Researcher: One arginine on this target stands out: it sits in a helix near the start of the chain, facing acidic side chains of the binder. The target is the Bacteriophage lambda Replication protein O N-terminal domain-containing protein from unclassified Armatimonadota, and the binder is a 90-residue minibinder.
Target sequence: MSRLANTTPFPNLLLDRVMSFLSDTEWRVLCVIVRQTYGWQKPEDWLSHSQLKDHTGRESAAVSRAVDTLVKRGLIVVRDRFNRRLNSTAERRRSRSGLVFAIHPLFLDSALYRRRIGLGDFTLRSSQSENNKSNYHSKKETNDDLK
Starting binder: EEKLLIKLLKESIPIVIKYAKKAKERIKEEDDKEKVIKEIKEEAYIRFFFFVSTELFKSDLSDEDKDRIKEKVMPHFEDLMEPVFDIFLK

Co-folded model of the target and the binder:
């Protein structure tokens, strides 16, 4: 039960264990991504560089470096509209299609969390190709029974 | 690559042991032992995740190969933690 309206769900693991490893700008960028994704009950969403600058209050170069570090540390994934990962700053700058940000699902999808939260739309991108339905069934069958 | 996968699996063992020892020391001082054990397992998971992510970032593997390696090593790390922690915390 919650007494707070207009709140964003924030994964406790990020607050409790990850925050101390991040710079202020990296943390701000991560928070903006969480607000844009989990705050709207989406696994991912579009964010422009301008939105990141505006919401973090940080300079363009600092935001760019923070994004790069978050990708390198495995905390976030950045993709284009074709679902291709953009792993370097150069790739992200060259993208004409905009950028889709997500908290990296494997980091937050430990076996414990996957077993408890299920595999619904949160493990499938609704904006991706409709052809990815087969991965959904495969993941559900294989992970929980290994000993 | 198989060599990188084997390296990551080998490195998981000393990391799990390190955190199991940390948990053994911490529970001596705490009333809520289950909470402390959960916190330390989460810390261990994050440390190993960052280690794996760094090693994969250094590699020239495709994104598909990196994902496949992560999906193998992270569940194995979790599975290794349970019996090792059980041994150290008896």
């Amino acid at each position: 039960m919650s007494r707070l309206a207009n709140t964003t769900p924030f994964p406790n693991l990020l607050l409790d264990r990850v925050m101390s490893f991040l710079s202020d700008t990296e943390w701000r960028v991560l928070c903006v991504i969480v607000r844009q994704t989990y705050g709207w009950q989406k696994p991912e969403d579009w964010l422009s560089h301008s939105q990141l600058k505006d919401h973090t209050g940080r300079e363009s170069a600092a935001v760019s470096r923070a994004v790069d570090t978050l990708v390198k540390r495995g905390l976030i994934v950045v993709r284009d509209r074709f679902n291709r990962r953009l792993n370097s700053t150069a790739e992200r700058r060259r993208s004409r299609s905009g950028l889709v940000f997500a908290i990296h699902p494997l980091f937050l999808d430990s076996a414990l969390y996957r077993r408890r939260i299920g595999l619904g739309d949160f493990t499938l991108r609704s904006s991706q190709s409709e052809n990815n339905k087969s991965n959904y069934h495969s993941k559900k069958e294989t992970n929980d029974d290994l000993k | 690559e198989e060599k990188l996968l084997i390296k990551l699996l080998k490195e998981s063992i000393p990391i799990v042991i390190k955190y199991a020892k940390k948990a053994k020391e911490r529970i001596k001082e705490e009333d809520d032992k289950e909470k402390v054990i959960k916190e330390i397992k989460e810390e261990a998971y994050i440390r190993f995740f960052f280690f794996v992510s760094t090693e994969l970032f250094k590699s020239d593997l495709s994104d598909e190969d990196k994902d496949r390696i992560k999906e193998k090593v992270m569940p194995h790390f979790e599975d290794l933690m349970e019996p090792v922690f059980d041994i150290f915390l008896k």
By number, the arginine is the target's R17. What else does the binder hold?

Modeller: Every structure and every outcome here is computed, not measured. In the starting model, binder helix 2 covers R17 with E39, E42 and I46, and E39 forms a salt bridge. Further along, F49 and F50 reach target residues including F21, L75, L106 and F107. S53 lies by R73 and F57 by K72. From helix 3, D63 and D67 meet R85, and K70 touches L106. This design is the first current lead.

Researcher: Start in helix 3, where D67 forms a salt bridge with the target's R85. Is D67->P tolerated without loss of affinity?

Modeller: No, a large loss of affinity is predicted, and the current lead stays. The model finds no reliable placement for P67, so no new contacts can be read. Proline carries no charge to offer R85, which probably matters.

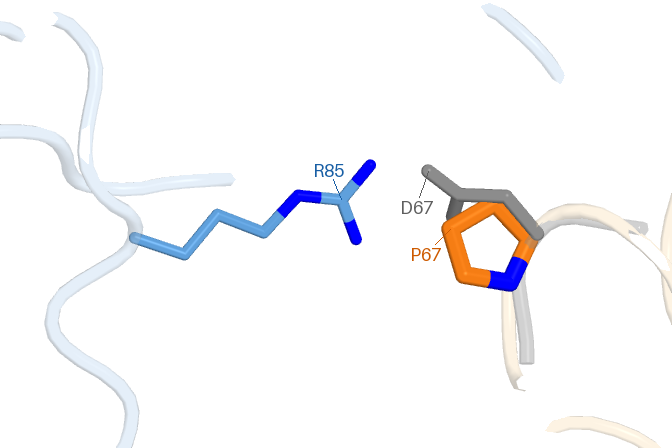
D67->P near target residue R85, with the variant laid onto the earlier pose; the old side chain is gray, the new one orange and the target blue. The close-ups each come from a single predicted structure, whose polar contacts are dashed; the text follows the consensus of the predictions, so the two can differ.

Researcher: In helix 2, I46 rests on the target's L13 and R17. Is the I46->Y variant worth synthesizing if my goal is tighter binding?

Modeller: No, it is predicted to bind far worse, so the lead is unchanged. Y46 gets no dependable pose. Tyrosine is much bulkier than isoleucine, and the space beside L13 and R17 may not admit it.

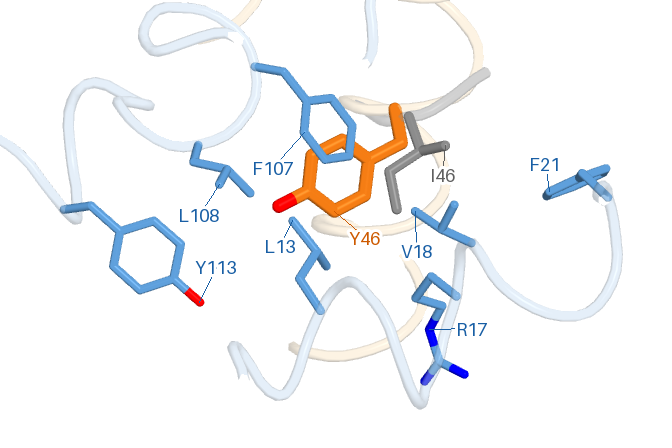
I46->Y laid onto the earlier pose, near target residues including L13, R17, F21 and F107.

Researcher: D63, in helix 3, lies against the target's R85 and hydrogen-bonds to N87. Would you expect D63->L to loosen this binder's hold on the target?

Modeller: Yes, the predicted hold loosens greatly, and the lead stays. L63 has no trustworthy contacts to report. Leucine can neither pair with R85's charge nor hydrogen-bond to N87, a likely reason for the drop.

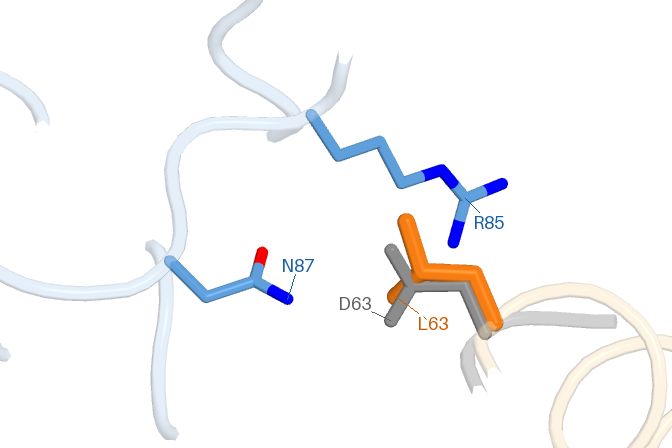
D63->L near target residues R85 and N87.

Researcher: F49 in helix 2 sits against the target's G74, L106 and F107. Is it correct to say that the F49->L variant outperforms the current lead in binding the target?

Modeller: Incorrect; it is predicted to underperform by a wide margin, and the lead holds. The model can't place L49 with confidence. Leucine is still greasy but lacks the aromatic ring, which may be what this patch rewards.

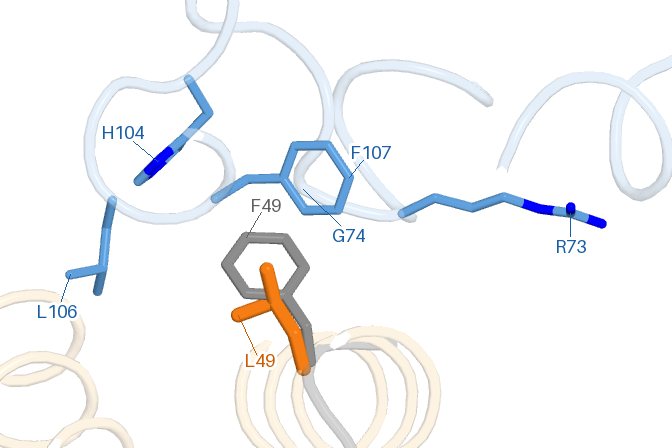
F49->L laid onto the earlier pose, near target residues including G74, L106 and F107.

Researcher: Back to D63, beside R85 and N87. Is D63->N, which keeps the size but drops the charge, bad news for the binding of the binder?

Modeller: Yes, very bad news by prediction, so the lead stays put. N63 has no settled pose. Asparagine is polar and nearly the same size, so the missing negative charge is the likeliest culprit.

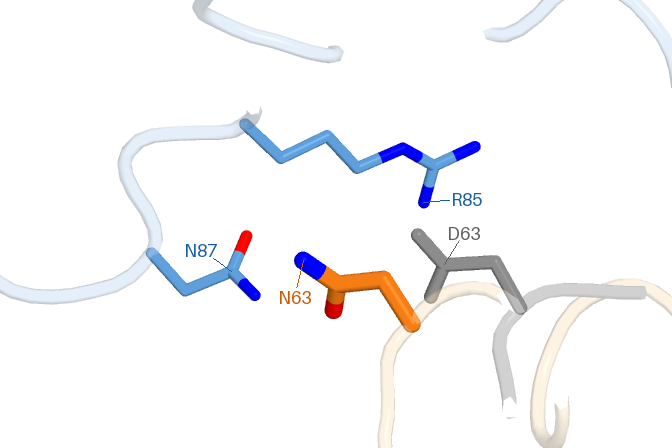
D63->N near target residues R85 and N87.

Researcher: E78, in helix 3, makes only marginal contact with the target's S110 and L112. Assess whether E78->L damages binding to the target.

Modeller: It doesn't; binding is predicted to improve, and this variant becomes the current lead. L78 itself has no steady contact with the target. Instead the pose shifts, and D67 and E71 now both touch L106. The gain appears to come through that shift, though the contacts don't show how L78 causes it.

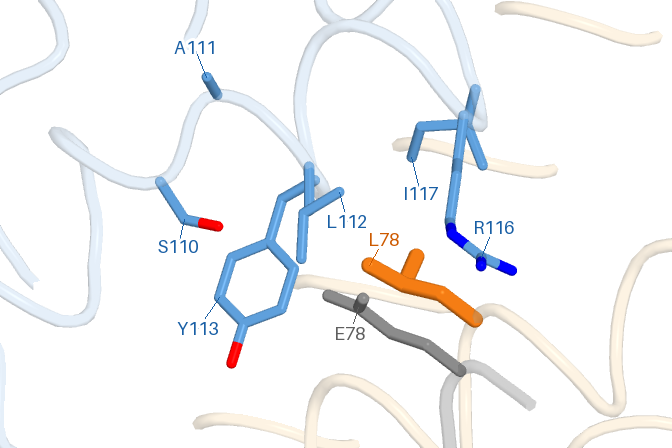
E78->L near target residues including S110, L112, Y113 and R116.

Researcher: With L78 in place, consider M74 in helix 3, which has no steady contact with the target. Is M74->D tolerated without loss of affinity?

Modeller: No, a large loss is predicted, and the L78 lead remains. D74 can't be placed reliably. Since M74 wasn't holding the target, the contacts don't explain this result.

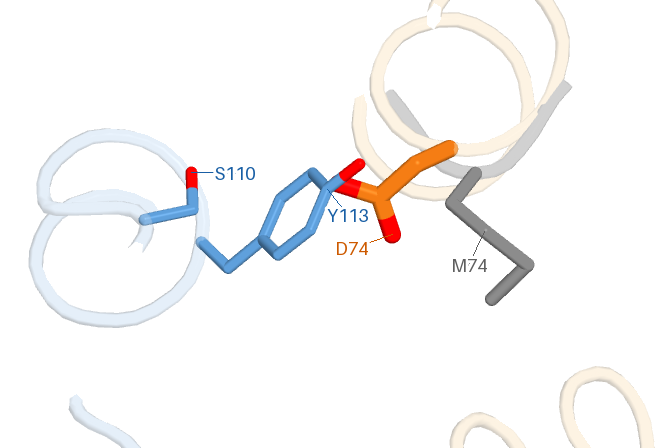
M74->D laid onto the earlier pose, near target residues S110 and Y113.

Researcher: F49 now lies against the target's G74 and F107. Is the F49->N variant worth synthesizing if my goal is tighter binding?

Modeller: No, it probably binds far worse, and the lead is kept. N49 still touches F107 but not G74; the pose moves, and D67 loses L106. A small polar side chain is likely a poor partner for F107's greasy ring.

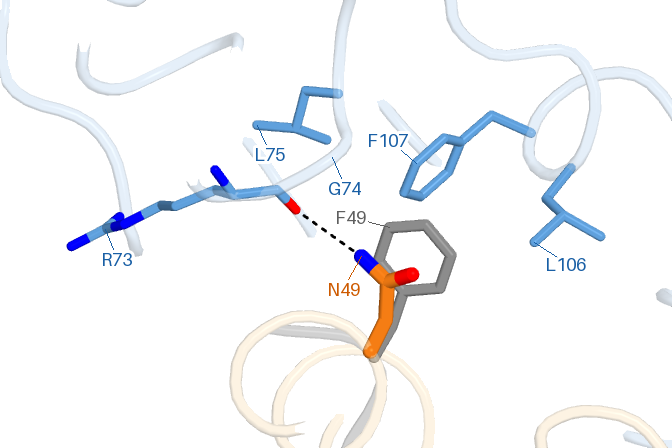
F49->N near target residues including G74, L106 and F107.

Researcher: L78 has no steady target contact of its own. Would you expect L78->K to loosen this binder's hold on the target?

Modeller: Yes, the hold is predicted to loosen greatly, so L78 stays in the lead. K78 gets no firm placement. The target has several arginines nearby, R116 among them, so an added positive charge is probably unwelcome.

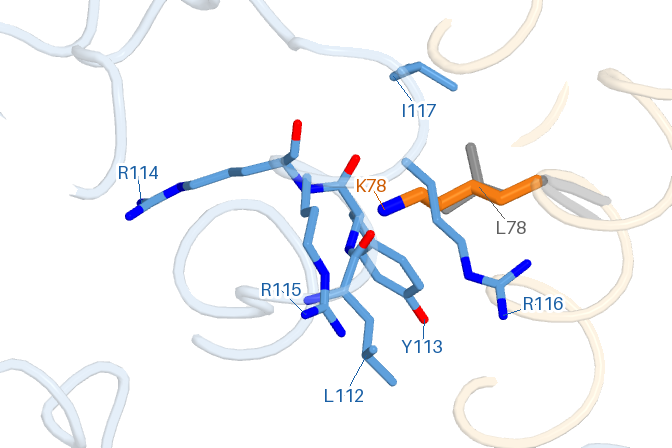
L78->K laid onto the earlier pose, near target residues including Y113, R114, R115 and R116.

Researcher: D67 now does two jobs, a salt bridge with R85 and contact with L106. Is it correct to say that the D67->V variant outperforms the current lead in binding the target?

Modeller: Incorrect; the prediction puts it far behind, and the lead is untouched. V67's position is too uncertain to interpret. Valine could suit L106 but has no charge for R85, and that loss seems to weigh more.

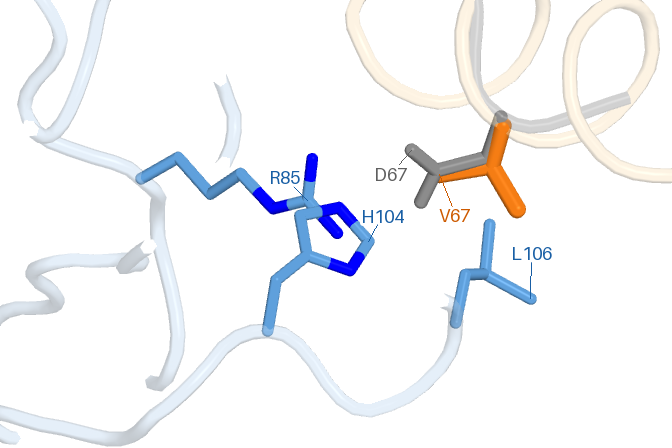
D67->V laid onto the earlier pose, near target residues R85, H104 and L106.

Researcher: S53 in helix 2 lies against the target's R73, and its side chain hydrogen-bonds to that residue's backbone. Is S53->K bad news for the binding of the binder?

Modeller: Yes, seriously bad news in the model, and the lead stays. K53 has no dependable pose. A long, positively charged side chain next to K72 and R73 likely meets repulsion.

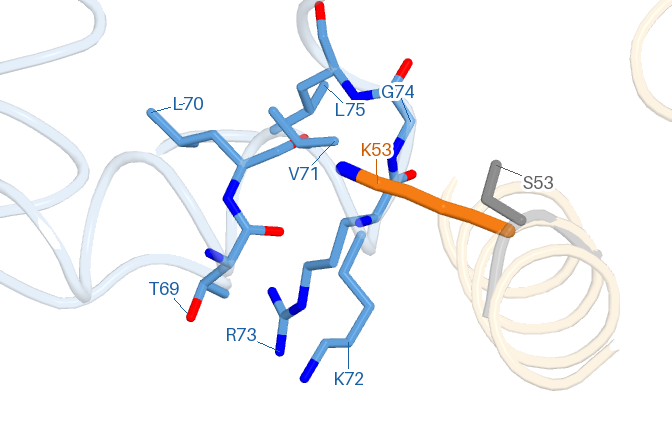
S53->K laid onto the earlier pose, near target residues including K72, R73 and L75.

Researcher: Once more at D67, which meets R85 and L106. Assess whether D67->F damages binding to the target.

Modeller: It does; predicted binding suffers heavily, and the lead doesn't change. F67 can't be located with confidence. As with proline and valine, the charge facing R85 is gone, which fits all three results.

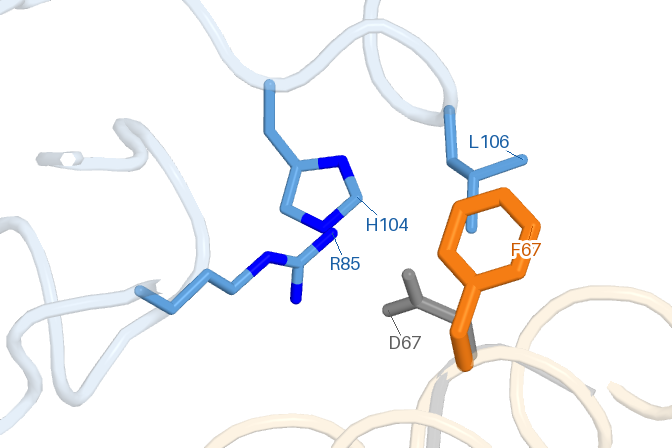
D67->F laid onto the earlier pose, near target residues R85, H104 and L106.

Researcher: D63->L was tried on the starting design. D63 still meets R85 and N87 in the current lead, so is the same substitution tolerated here without loss of affinity?

Modeller: No, a large loss is again predicted, and the lead remains. L63 still has no clear pose. The changed background doesn't rescue it, presumably because R85 still lacks its acidic partner.

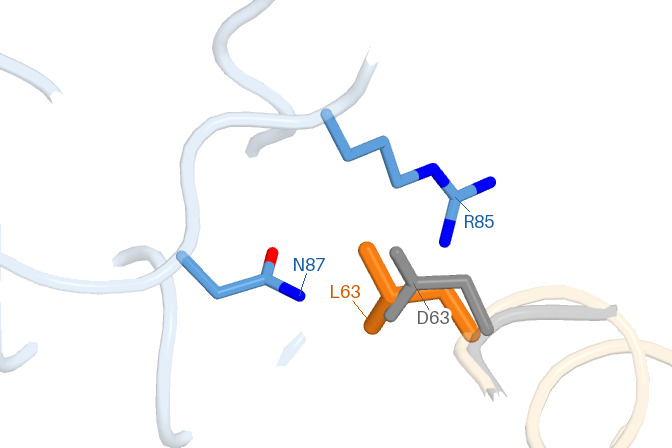
D63->L laid onto the earlier pose, near target residues R85 and N87.

Researcher: E42, in helix 2, rests on the target's L13 and R17 and forms a salt bridge with R17. Is the E42->Q variant worth synthesizing if my goal is tighter binding?

Modeller: Yes, likely worth it: binding is predicted to be better, and Q42 joins L78 in the current lead. Q42 keeps L13 and R17, swaps the salt bridge for a hydrogen bond to R17, and adds one from its side chain to the backbone of I117. That extra polar contact may repay the lost charge.

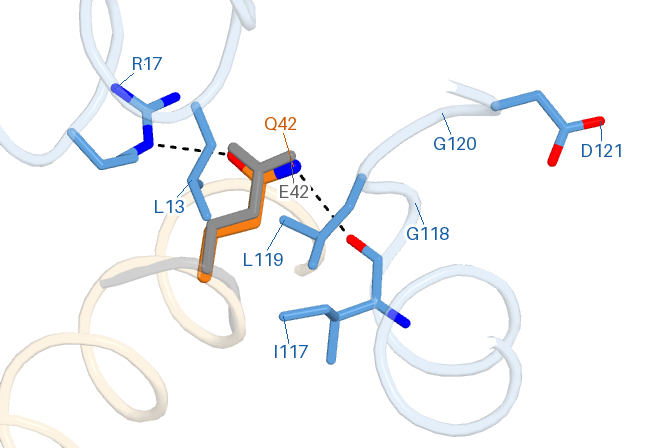
E42->Q near target residues including L13, R17, I117 and G118.

Researcher: D63 still pairs with R85 and N87. Would you expect D63->K to loosen this binder's hold on the target?

Modeller: Yes, the model has it loosening greatly, so the lead stands. K63 has no credible placement. Lysine puts a positive charge where R85 is already positive, so repulsion is likely.

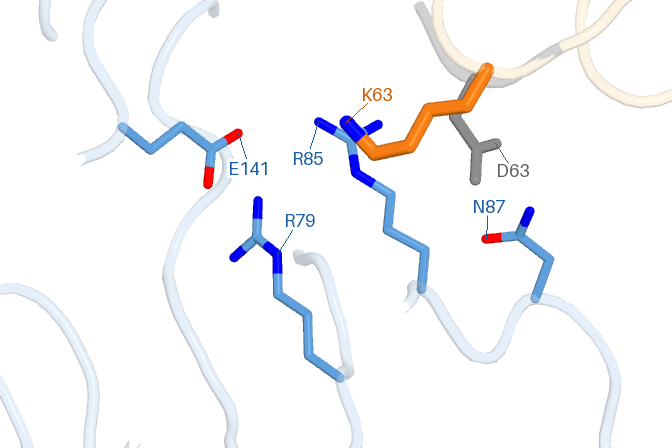
D63->K laid onto the earlier pose, near target residues R79, R85, N87 and E141.

Researcher: In this lead, L78 does touch the target, at Y113 and R116. Is it correct to say that the L78->M variant outperforms the current lead in binding the target?

Modeller: Incorrect; predicted performance is on par, and the lead keeps L78. M78 rests on I117 instead. Both side chains are greasy and similar in size, which probably explains the tie.

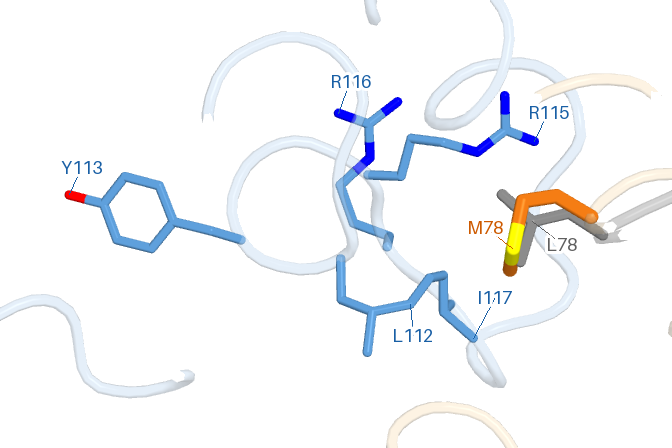
L78->M near target residues including Y113, R116 and I117.

Researcher: E43, in helix 2, has only a glancing contact with R17. Is E43->D bad news for the binding of the binder?

Modeller: No, it's good news: the prediction is better binding, and D43 enters the lead beside Q42 and L78. D43 forms a salt bridge with R17 and touches F21. The pose shifts: I46 rests on R17 and P75's backbone hydrogen-bonds to R116, while Q42 gives up its hydrogen bond to R17. The new charge pairing probably helps, though the shift clouds its share.

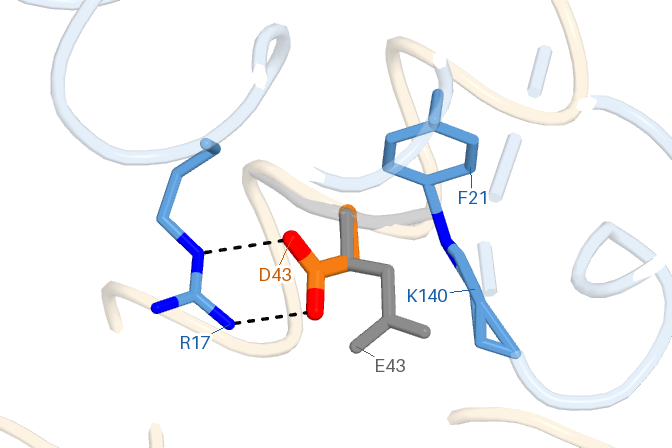
E43->D near target residues R17, F21 and K140, with the old binder laid onto the new pose.

Researcher: D79, in helix 3, forms a salt bridge with the target's R116. Assess whether D79->L damages binding to the target.

Modeller: It does; predicted binding suffers badly, and the lead is retained. L79 has no steady target contact. In a shifted pose F49 gains H104, but K38 loses G118, D43 loses F21 and Y45 loses its hydrogen bond to F107's backbone. Losing the charge that paired with R116 is a likely cause.

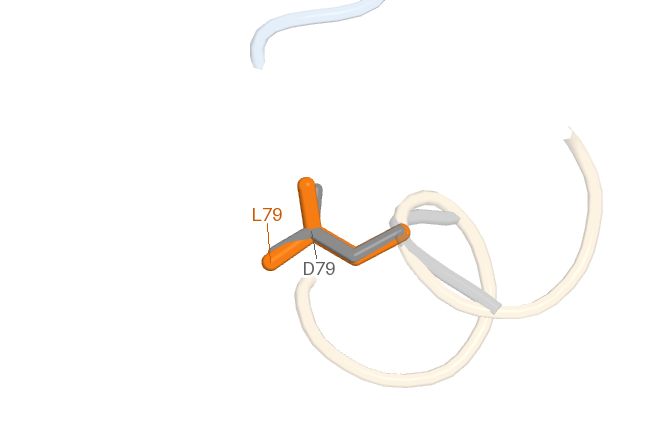
D79->L with the old binder laid onto the new pose; no target residue is close enough to be drawn.

Researcher: Y45, in helix 2, lies against F107 and I117, and its side chain hydrogen-bonds to F107's backbone. Is Y45->F tolerated without loss of affinity?

Modeller: No, some affinity is predicted to be lost, though less drastically than with D79->L, and the lead stays. F45 keeps I117 but not F107. The pose shifts, D43 loses F21, and D67 and E71 lose L106. Phenylalanine lacks the hydroxyl needed for that hydrogen bond, a probable factor.

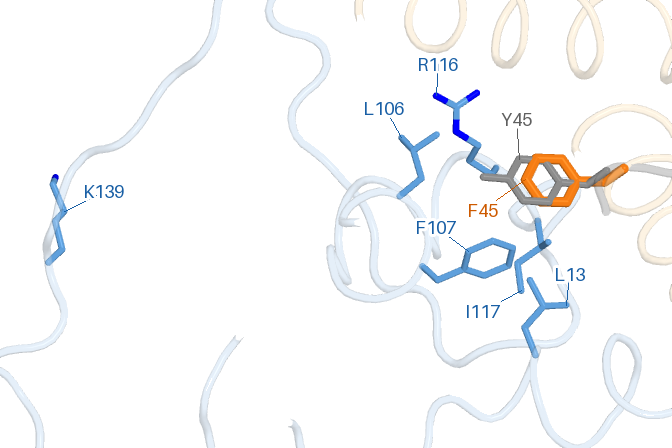
Y45->F near target residues including L106, F107, R116 and I117.

Researcher: Which design finishes best, and how does it compare with the start?

Modeller: The best is the starting design with E78->L/E42->Q/E43->D, predicted to bind far better than the start, with a confident modelled interface.
Final binder: EEKLLIKLLKESIPIVIKYAKKAKERIKEEDDKEKVIKEIKQDAYIRFFFFVSTELFKSDLSDEDKDRIKEKVMPHFLDLMEPVFDIFLK

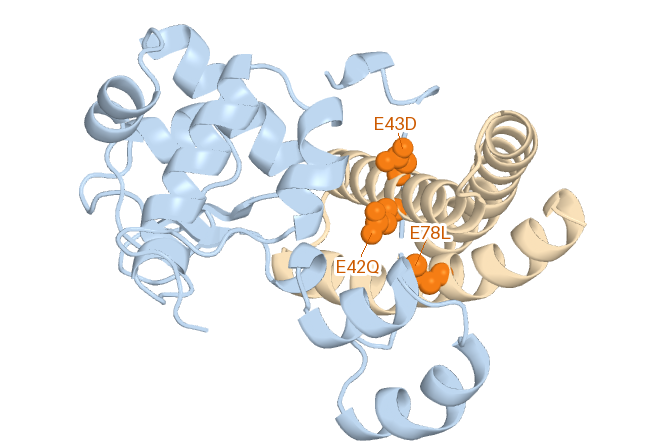
The whole final complex, target pale blue and binder pale orange, with the side chains that differ from the start as orange spheres.

Researcher: What, then, does this target want from a binder?

Modeller: The predictions favor matching its positive charges with acids. D63 and D67 serve R85, and no replacement tried at either is tolerated; at D63 even asparagine fails. D79 pairs with R116, and leucine there does badly. Around R17, E39 and D43 supply the charge, while position 42 does better as neutral, polar glutamine.

Between these charges, the target's L106 and F107 favor an aromatic at 49, where leucine and asparagine both fail. Position 45 favors tyrosine, a ring with a hydroxyl, and 46 favors isoleucine over bulkier tyrosine. Position 53 favors small, polar serine beside R73. At 78, leucine and methionine are predicted equal, and leucine beats glutamate, though through a shift in pose that the contacts don't fully explain.

What to avoid is lysine near the target's arginines, as seen at 53, 63 and 78, and greasy side chains where an acid meets an arginine. Leave M74 alone too: aspartate there is predicted to be very costly, for reasons the contacts don't reveal.